The target was MazG nucleotide pyrophosphohydrolase from Autographiviridae.

Target sequence: MTTTPDFLGQAVKFRTAMTQPIGTFSPSTLSTQLRLITEEYEEFAEAYGLCLANIQNPRARIAALKELADLVYVCFQFAAAAGWELDEALDRVHQSNMSKLVDGKPLKREDGKVLKGPNYKPPYLDDLT

Starting minibinder: MTPEELRALYAARGYVALAFWFNLLPMSEEDEAAIRALHDRRHAEIDFSSPDADNDVYDLMEMLLAVIRPANKRYRARMAARGLPPR

Backbone model:
């Protein structure tokens, strides 16, 4: 039996410990968090380039994974700051993506684009914001 | 694989990484050329018969990234001074 960490809860705990805004949907708070996401994306992309040069090198792999984890972590920081239930939103996006299947199989156009099958349901997020 | 073949393989991988980084972190054509030349010079100094060659390439690429960041900052500052969007 495995359990999944509460990533949103971890972000809230971190923000509480650091006296950072939680549930504060304001331009200044959100702008700060957007800048941090941008910085972490750039760091991940830089580390990815090290993998392109050294695909089997353990240092390159560790660096890329660390930066990817940092990027995901700061996305949950944005959500905690904004007061968004990102964990539930992600589940609904997943269910929506899986609803594209027809009889358990993807319906694809000739060019490979996954089409929305007759059972497709968009992610309804109105109650989470 | 011979040391010469391994050197060529890592050089090709290095060029791919540099092309990726130049797109991510744009800079002047002069700076791109200088960084490619630096890559080629330092790459030629690596001993590909050594078991350390893979880590020497890693260290080289990491050093190049440290040169790329300020080149990008200079480019972004130049674009901002001209009223153009920085990257």

All structures, and the effects of every change, were inferred from computer predictions rather than measured.

## Trial 1: positions 20 and 78

The first changes to the binder were Phe20 to His in helix 1 and Arg78 to Glu in helix 3. Phe20 lay against target Ala45, Tyr48 and Leu52, while Arg78 had no lasting contact. I'd call this pair a predicted winner for binding, and it became the template, the design on which further changes were made.

His20 stayed against target Tyr48 and Leu52 and added a hydrogen bond to the backbone of Ala45. Nearby, binder Val16, Ala17 and Leu24 picked up target Leu52, Ala53 and Glu46, respectively. Histidine plausibly suited this spot by combining a flat ring with a polar nitrogen, although its effect was not separated from that of Glu78.

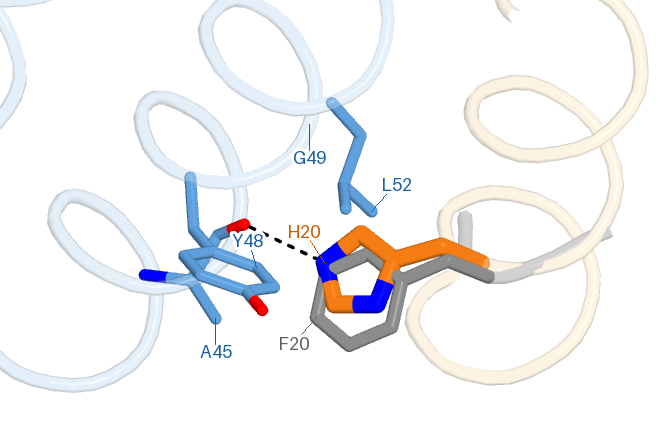
Phe20 to His beside target Ala45, Tyr48 and Leu52, with the old side chain gray, the new one orange and target residues blue. In every panel, a dashed line is a polar contact in that particular model; the discussion ignores those that don't recur across predictions.

## Trial 2: positions 10, 16 and 20

Next came Tyr10 to Gln, Val16 to Trp and His20 to Ser, all in helix 1. Tyr10 grazed target Ala53 and Asn54, Val16 touched target Leu52, and His20 made the contacts just described. Predicted affinity dropped sharply, so the template stayed.

No reliable bound arrangement emerged. Serine may have been too small to replace the ring, or tryptophan too large for valine's place.

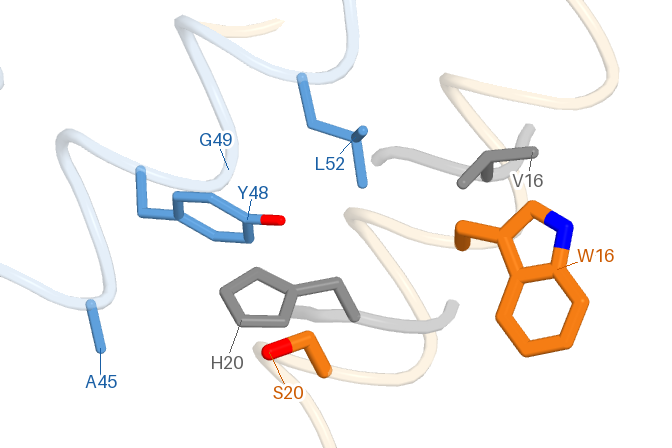
His20 to Ser and Val16 to Trp near target Ala45, Tyr48 and Leu52.

## Trial 3: positions 13 and 17

Arg13 to Asn and Ala17 to Asn changed two helix 1 residues resting on target Ala53. Introducing them greatly decreased the binder's predicted affinity.

The binder could not be placed with confidence. One possibility is that the close fit at position 17 left no room for a polar amide.

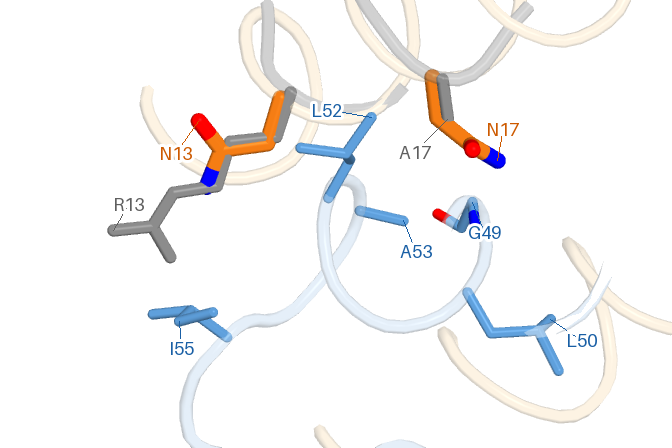
Ala17 to Asn and Arg13 to Asn near target Gly49, Leu52 and Ala53.

## Trial 4: positions 62 and 65

In helix 3, Glu62 to Arg accompanied Leu65 to Phe. Glu62 brushed target Leu50 and Arg59, and Leu65 leaned on target Glu46. I'd call the pair a heavy loser for predicted binding.

Arg62 reached target Leu50 but brought its positive charge close to target Arg59, a likely source of repulsion. Phe65 still met target Glu46, while helix 1 contacts shifted, with Val16 losing target Leu52 and Ala17 trading target Ala53 for Gly49.

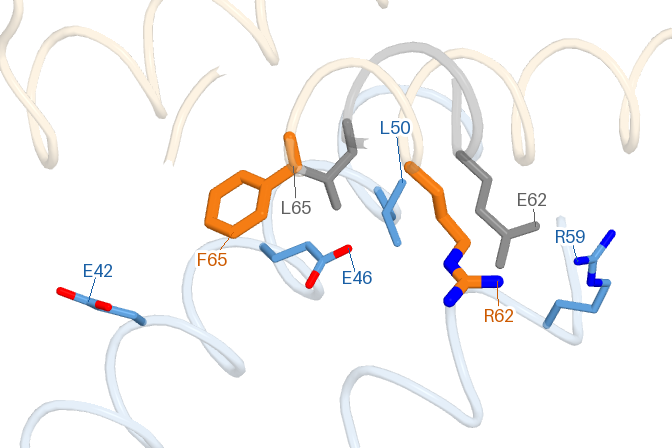
Glu62 to Arg and Leu65 to Phe with target Glu46, Leu50 and Arg59.

## Trial 5: positions 1, 57 and 61

This trial combined Met1 to Glu with Val57 to Ser and Met61 to Phe in helix 3. Met1 had no regular partner on the target, Val57 skimmed target Asn54, and Met61 covered target Ala53. Predicted affinity went up, and all three changes entered the template.

Ser57 formed a hydrogen bond to target Asn54, which gave up its bonds to binder Asp54. Phe61 still covered target Ala53, Ala17 gained target Leu52, and Glu1 made no steady contact. A small hydroxyl probably suited the asparagine, and a rigid ring the alanine's methyl group, but neither was tested alone.

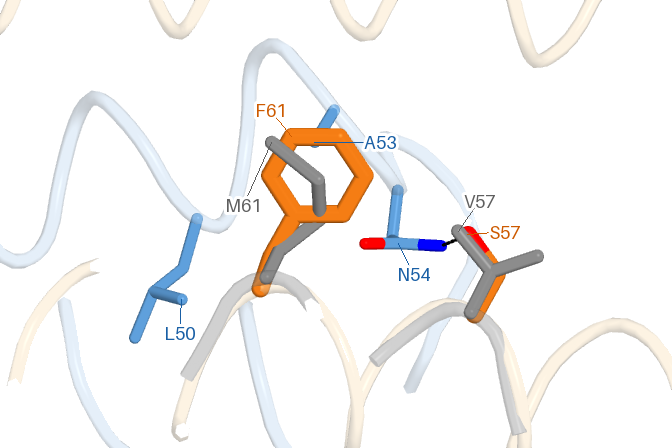
Met61 to Phe and Val57 to Ser with target Leu50, Ala53 and Asn54.

## Trial 6: positions 24 and 65

Leu24 to Ala was paired with Leu65 to Phe. Both leucines touched target Glu46, and Leu24, in helix 1, also met target Ala45. Introducing the pair decreased predicted affinity by a wide margin.

Ala24 fell short of the target and binder Leu25 lost target Glu46, though Phe65 kept it. Lost packing was a likely cost. As in trial 4, binder Trp21 gained a bond to the backbone of target Ala45, suggesting that Phe65 altered how helix 1 sat.

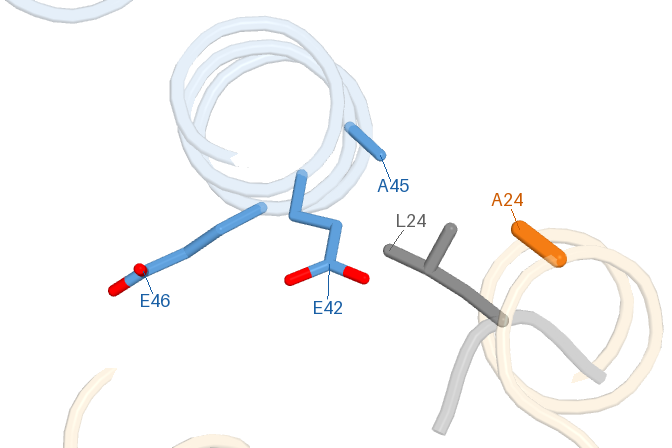
Leu24 to Ala beside target Glu42, Ala45 and Glu46.

## Trial 7: positions 57 and 66

Ser57 to Val, a reversal, came with Ala66 to Glu. Ser57 was hydrogen-bonded to target Asn54, whereas Ala66 had no consistent contact. I'd call this a loser for predicted binding.

Val57 only grazed target Ala53 and Asn54, and binder Asp54 recovered its backbone bond to that asparagine. Because Glu66 found no target partner, the missing hydroxyl was the likelier cause.

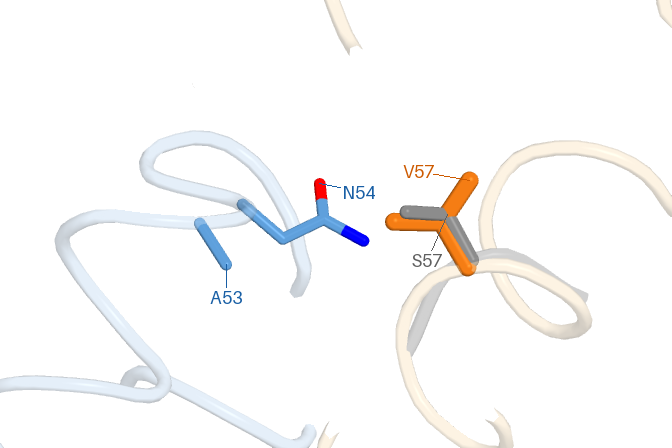
Ser57 to Val beside target Ala53 and Asn54.

## Trial 8: positions 10, 55 and 58

The changes were Tyr10 to Arg, Asn55 to Ser and Tyr58 to Phe. Tyr10 brushed target Asn54. In helix 3, Asn55 hydrogen-bonded to target Asn57, and Tyr58 spanned target Leu50, Asn57, Arg59 and Ala60. Predicted affinity came out lower.

Phe58 retained the same neighbors, but Ser55 lost the hydrogen bond, Arg10 made only glancing contact, and binder Arg13 left target Ala53. Serine's shorter reach may have contributed.

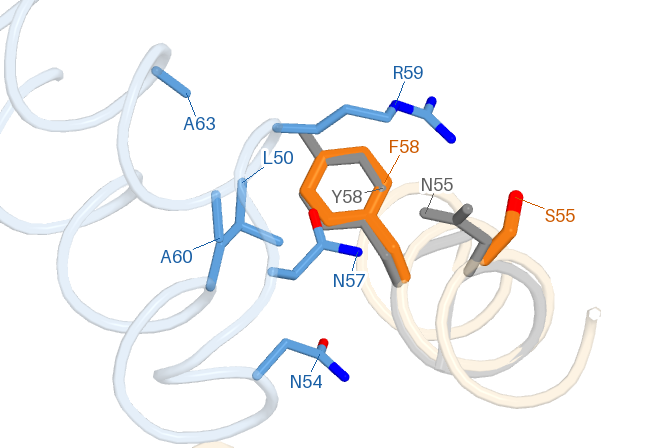
Tyr58 to Phe and Asn55 to Ser with target Leu50, Asn57, Arg59 and Ala60.

## Trial 9: positions 57, 61 and 69

Ser57 to Gly, Phe61 to His and Arg69 to Asn ran along helix 3. The old residues supplied, respectively, a hydrogen bond to target Asn54, cover for target Ala53 and a salt bridge to target Glu46. Introducing these changes cut predicted affinity severely.

The modelled complex was too uncertain to read. Removing a hydroxyl and a charge while making the ring polar probably weakened several footholds at once.

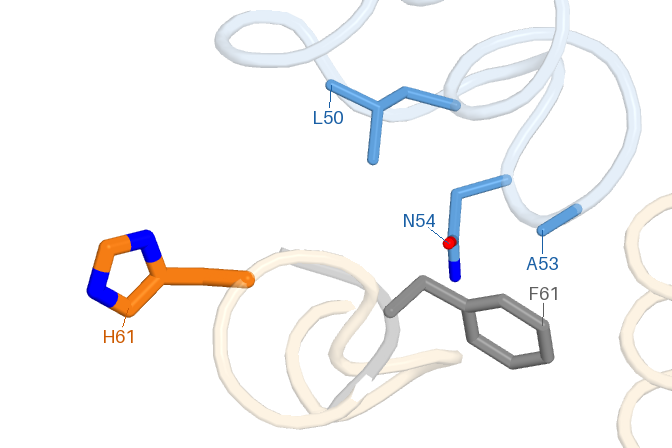
Phe61 to His near target Ala53, with the variant laid onto the template's pose.

## Trial 10: positions 24, 25 and 59

Leu24 to Lys and, in the adjoining loop, Leu25 to Gln joined Asp59 to Arg in helix 3. Both leucines contacted target Glu46, and binder Asp59 formed a salt bridge with target Arg59. I'd call the set a major predicted loser for binding.

No trustworthy placement resulted. The new arginine presumably faced a like charge, and the polar replacements may have packed less well than leucine.

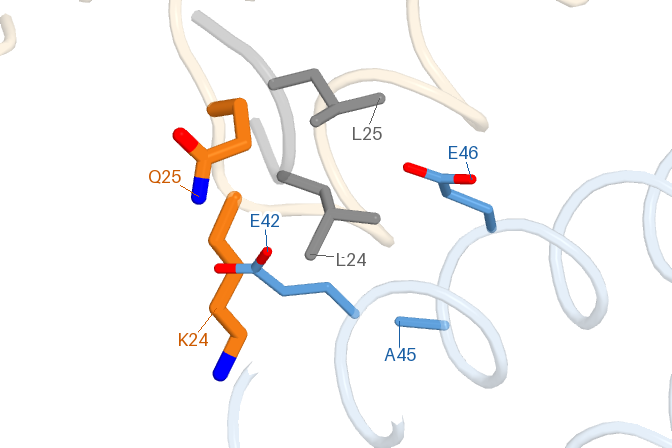
Leu24 to Lys and Leu25 to Gln near target Ala45 and Glu46, overlaid on the template's pose.

## Trial 11: positions 55, 58 and 61

Here Asn55 to Lys, Tyr58 to Phe and Phe61 to Met came together. Asn55 bonded to target Asn57, Tyr58 lay across the patch around target Leu50, and Phe61 covered target Ala53. Computed affinity was far down.

Phe58 and Met61 preserved that packing, with Phe58 adding target Asn54, but Lys55 found no stable partner and binder Ala17 lost target Leu52. As in trial 8, I suspected the broken hydrogen bond, though both trials also removed Tyr58's hydroxyl.

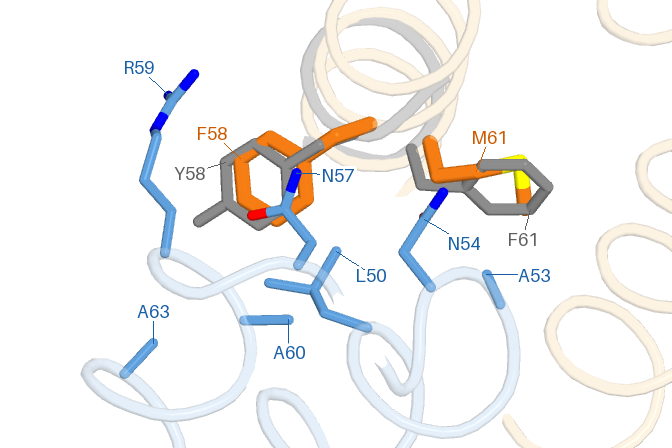
Tyr58 to Phe and Phe61 to Met with target Leu50, Ala53 and Arg59.

## Trial 12: positions 13, 61 and 62

This variant carried Arg13 to Tyr, Phe61 to Trp and Glu62 to Ile. Arg13 and Phe61 both touched target Ala53, and in this template Glu62 formed a salt bridge with target Arg59. Introducing the trio greatly lowered expected affinity.

Tyr13 moved to target Ile55, Trp61 stayed on target Ala53, and Ile62 met target Leu50. Binder Asn55 and Tyr58 gained hydrogen bonds, which apparently could not offset the lost salt bridge and reduced packing by Ala17 and Leu25.

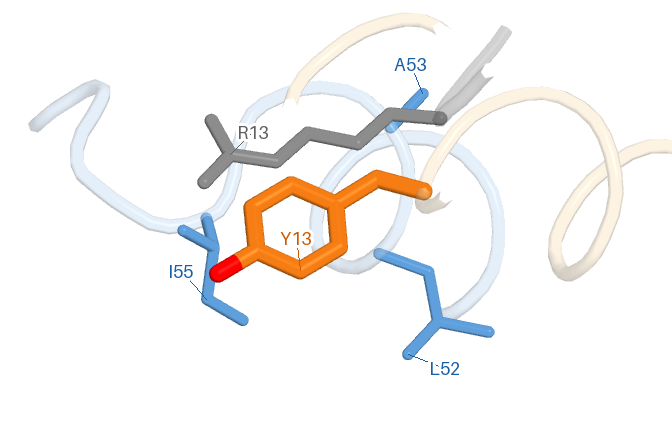
Arg13 to Tyr beside target Leu52, Ala53 and Ile55.

## Trial 13: positions 17 and 69

Ala17 to Leu was tried with Arg69 to Tyr. Ala17 nestled against target Leu52 and Ala53, while Arg69 paired with target Glu46. For predicted binding, I'd call this a loser by a long way.

The prediction settled on no convincing complex. Leucine may have crowded the target helix, and tyrosine could not supply arginine's charge.

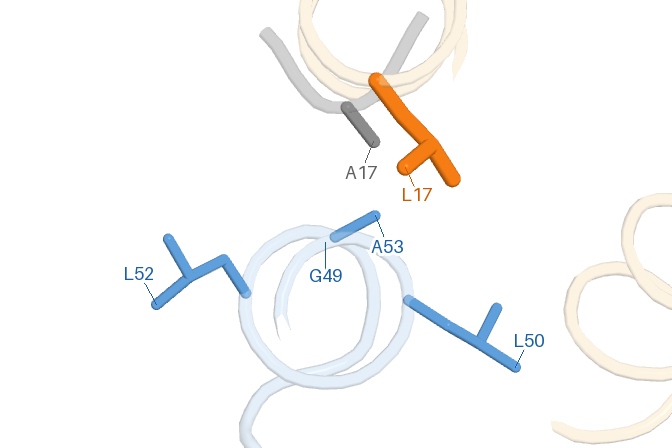
Ala17 to Leu near target Gly49, Leu52 and Ala53.

## Trial 14: positions 54, 59 and 69

Helix 3 received Asp54 to Leu, Asp59 to Glu and Arg69 to Asn. Asp54 hydrogen-bonded to target Asn57, and the other two formed salt bridges with target Arg59 and Glu46, respectively. Modelled affinity fell steeply.

Leu54 bonded to target Asn57 through its own backbone, Glu59 kept the salt bridge, and binder Asn55 switched to target Arg59. Asn69 scarcely reached target Glu46, which also lost binder Leu24 and Leu25. Loosening around that glutamate was a plausible cause.

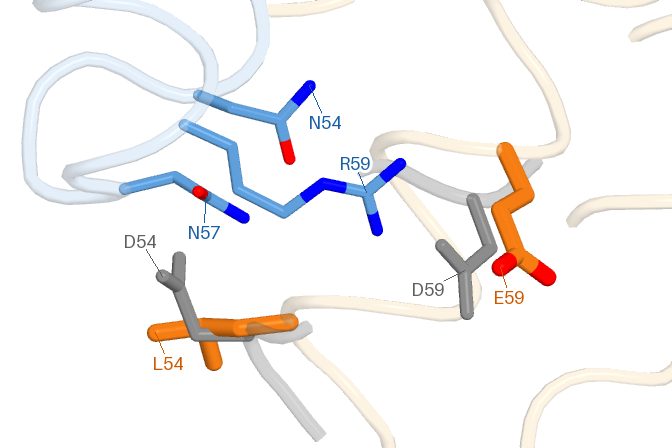
Asp54 to Leu and Asp59 to Glu with target Asn54, Asn57 and Arg59.

## Trial 15: positions 16, 58 and 69

Val16 to Ile, Tyr58 to Asp and Arg69 to His replaced the partners of target Leu52, the patch around target Leu50, and target Glu46, respectively. Introducing them strongly decreased predicted affinity.

There was no dependable structure to inspect. Aspartate likely could not replace the broad aromatic surface, and histidine, shorter and mostly neutral, was probably a poor substitute for arginine.

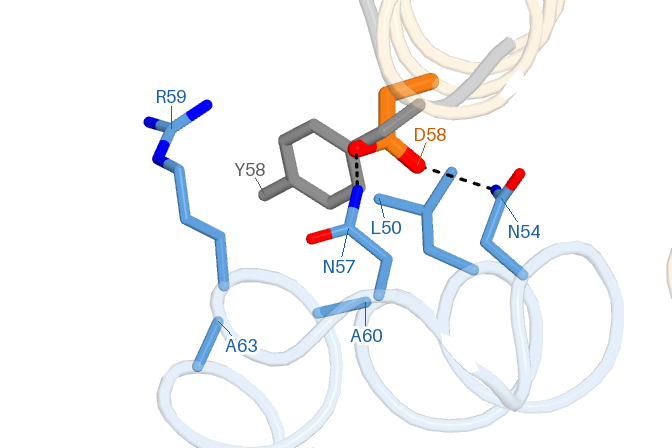
Tyr58 to Asp near target Leu50, Asn57, Arg59 and Ala60.

## Trial 16: positions 13, 62 and 65

Arg13 to Gln, Glu62 to Gln and Leu65 to Gly altered the residues meeting target Ala53, Arg59 and Glu46, respectively. I'd call the combination a big predicted loser for binding.

Gln13 added a hydrogen bond to the backbone of target Ala53, but Gln62 lost the salt bridge and Gly65 lost contact. Those losses probably dominated, and glycine may also have destabilized helix 3.

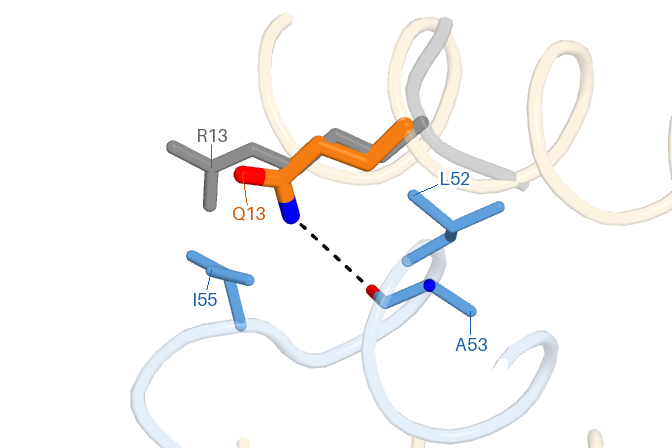
Arg13 to Gln beside target Leu52, Ala53 and Ile55.

## Trial 17: positions 17, 54 and 61

The changes were Ala17 to Lys, Asp54 to Gln and Phe61 to His. Ala17 and Phe61 shared target Ala53, and Asp54 bonded to target Asn57. Predicted affinity ended far below the template's.

The binder's position became uncertain. A long, charged side chain and a polar ring may both have been ill suited to the nonpolar surface around target Ala53.

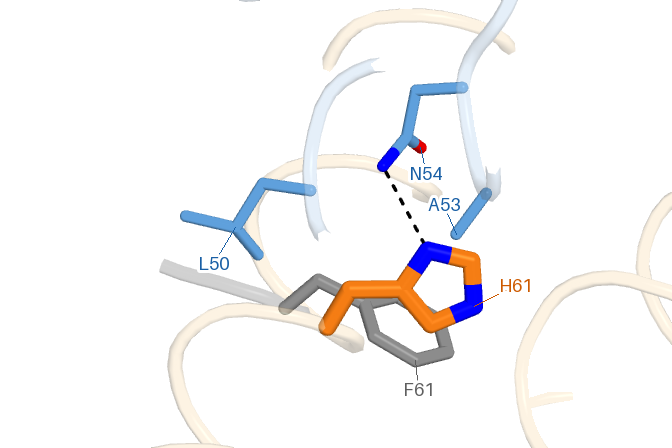
Phe61 to His near target Leu50, Ala53 and Asn54.

## Trial 18: positions 20, 24 and 55

His20 to Gln and Leu24 to Glu were combined with Asn55 to Ser. His20 bonded to the backbone of target Ala45, Leu24 touched target Ala45 and Glu46, and Asn55 bonded to target Asn57. Introducing these changes greatly reduced computed affinity.

New contacts could not be assigned reliably. Glu24 may have repelled target Glu46, while glutamine lacked histidine's ring for packing.

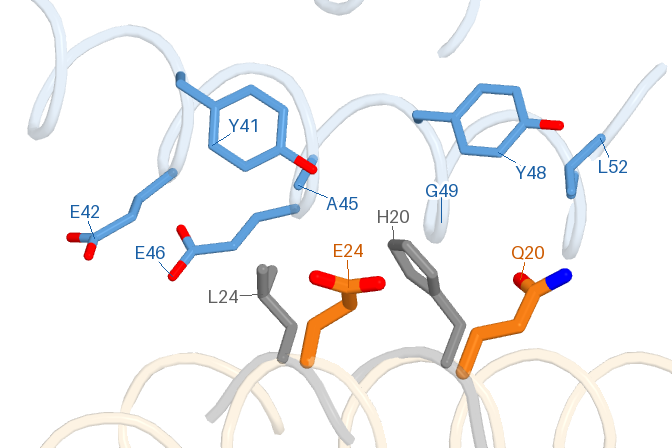
His20 to Gln and Leu24 to Glu with target Glu42, Ala45, Glu46 and Tyr48.

## Trial 19: positions 13 and 21

Arg13 to Val came with Trp21 to Gln in helix 1. Arg13 touched target Ala53, while Trp21 lay over target Gly49 and Leu50 and hydrogen-bonded to the backbone of target Glu46. I'd call the pair a severe loser for predicted binding.

No credible bound structure appeared. Glycine leaves room on a helix for a broad, flat ring, a space that glutamine probably could not fill, though Val13 may have contributed too.

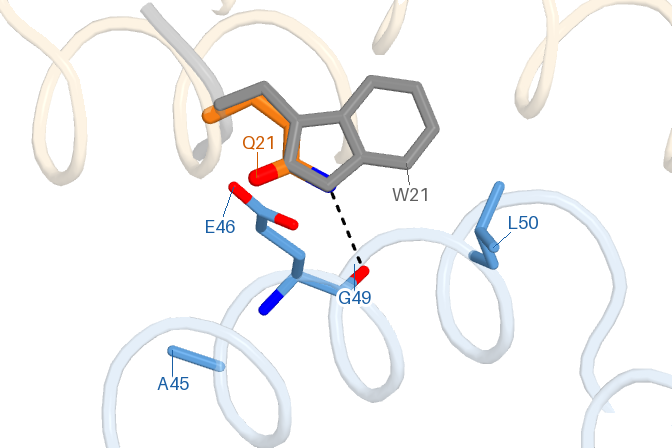
Trp21 to Gln near target Glu46, Gly49 and Leu50.

## The best design and what the target favored

The trial 5 design was best overall, with far better predicted binding than the start. It carried Met1 to Glu, Phe20 to His, Val57 to Ser, Met61 to Phe and Arg78 to Glu.

Final sequence: ETPEELRALYAARGYVALAHWFNLLPMSEEDEAAIRALHDRRHAEIDFSSPDADNDSYDLFEMLLAVIRPANKRYRAEMAARGLPPR

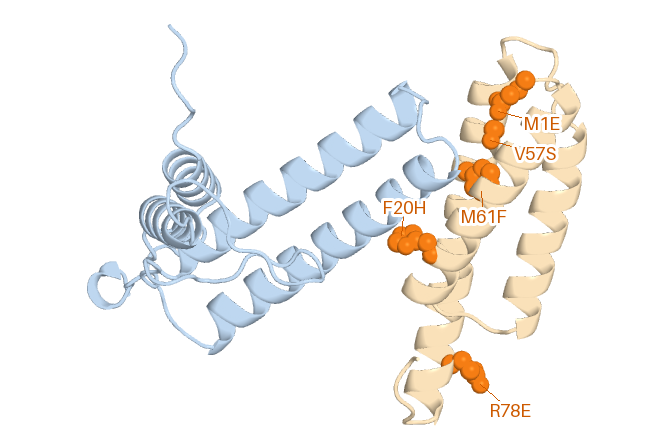
The final complex, with the target pale blue, the binder pale orange and side chains that differ from the start as orange spheres.

Changes always came in groups, so preferences at single positions remained inferences. Along binder helix 1, the predictions favored a close fit to the target helix from Ala45 to Ala53: Arg13, compact Val16 and Ala17, hydrogen-bonding rings at His20 and Trp21, and nonpolar Leu24 followed by Leu25 in the loop.

In helix 3, they favored aromatic Tyr58 and Phe61 over target Leu50 and Ala53, with short polar Asp54, Asn55 and Ser57 serving the target's Asn57 and Asn54. Acidic Asp59 and Glu62 complemented target Arg59, while Leu65 and positively charged Arg69 met target Glu46.

The predictions disfavored variants that enlarged binder position 17, removed the rings at 20, 21, 58 or 61, trimmed the leucines at 24 or 65, gave up salt bridges, or put like charges near target Glu46 or Arg59.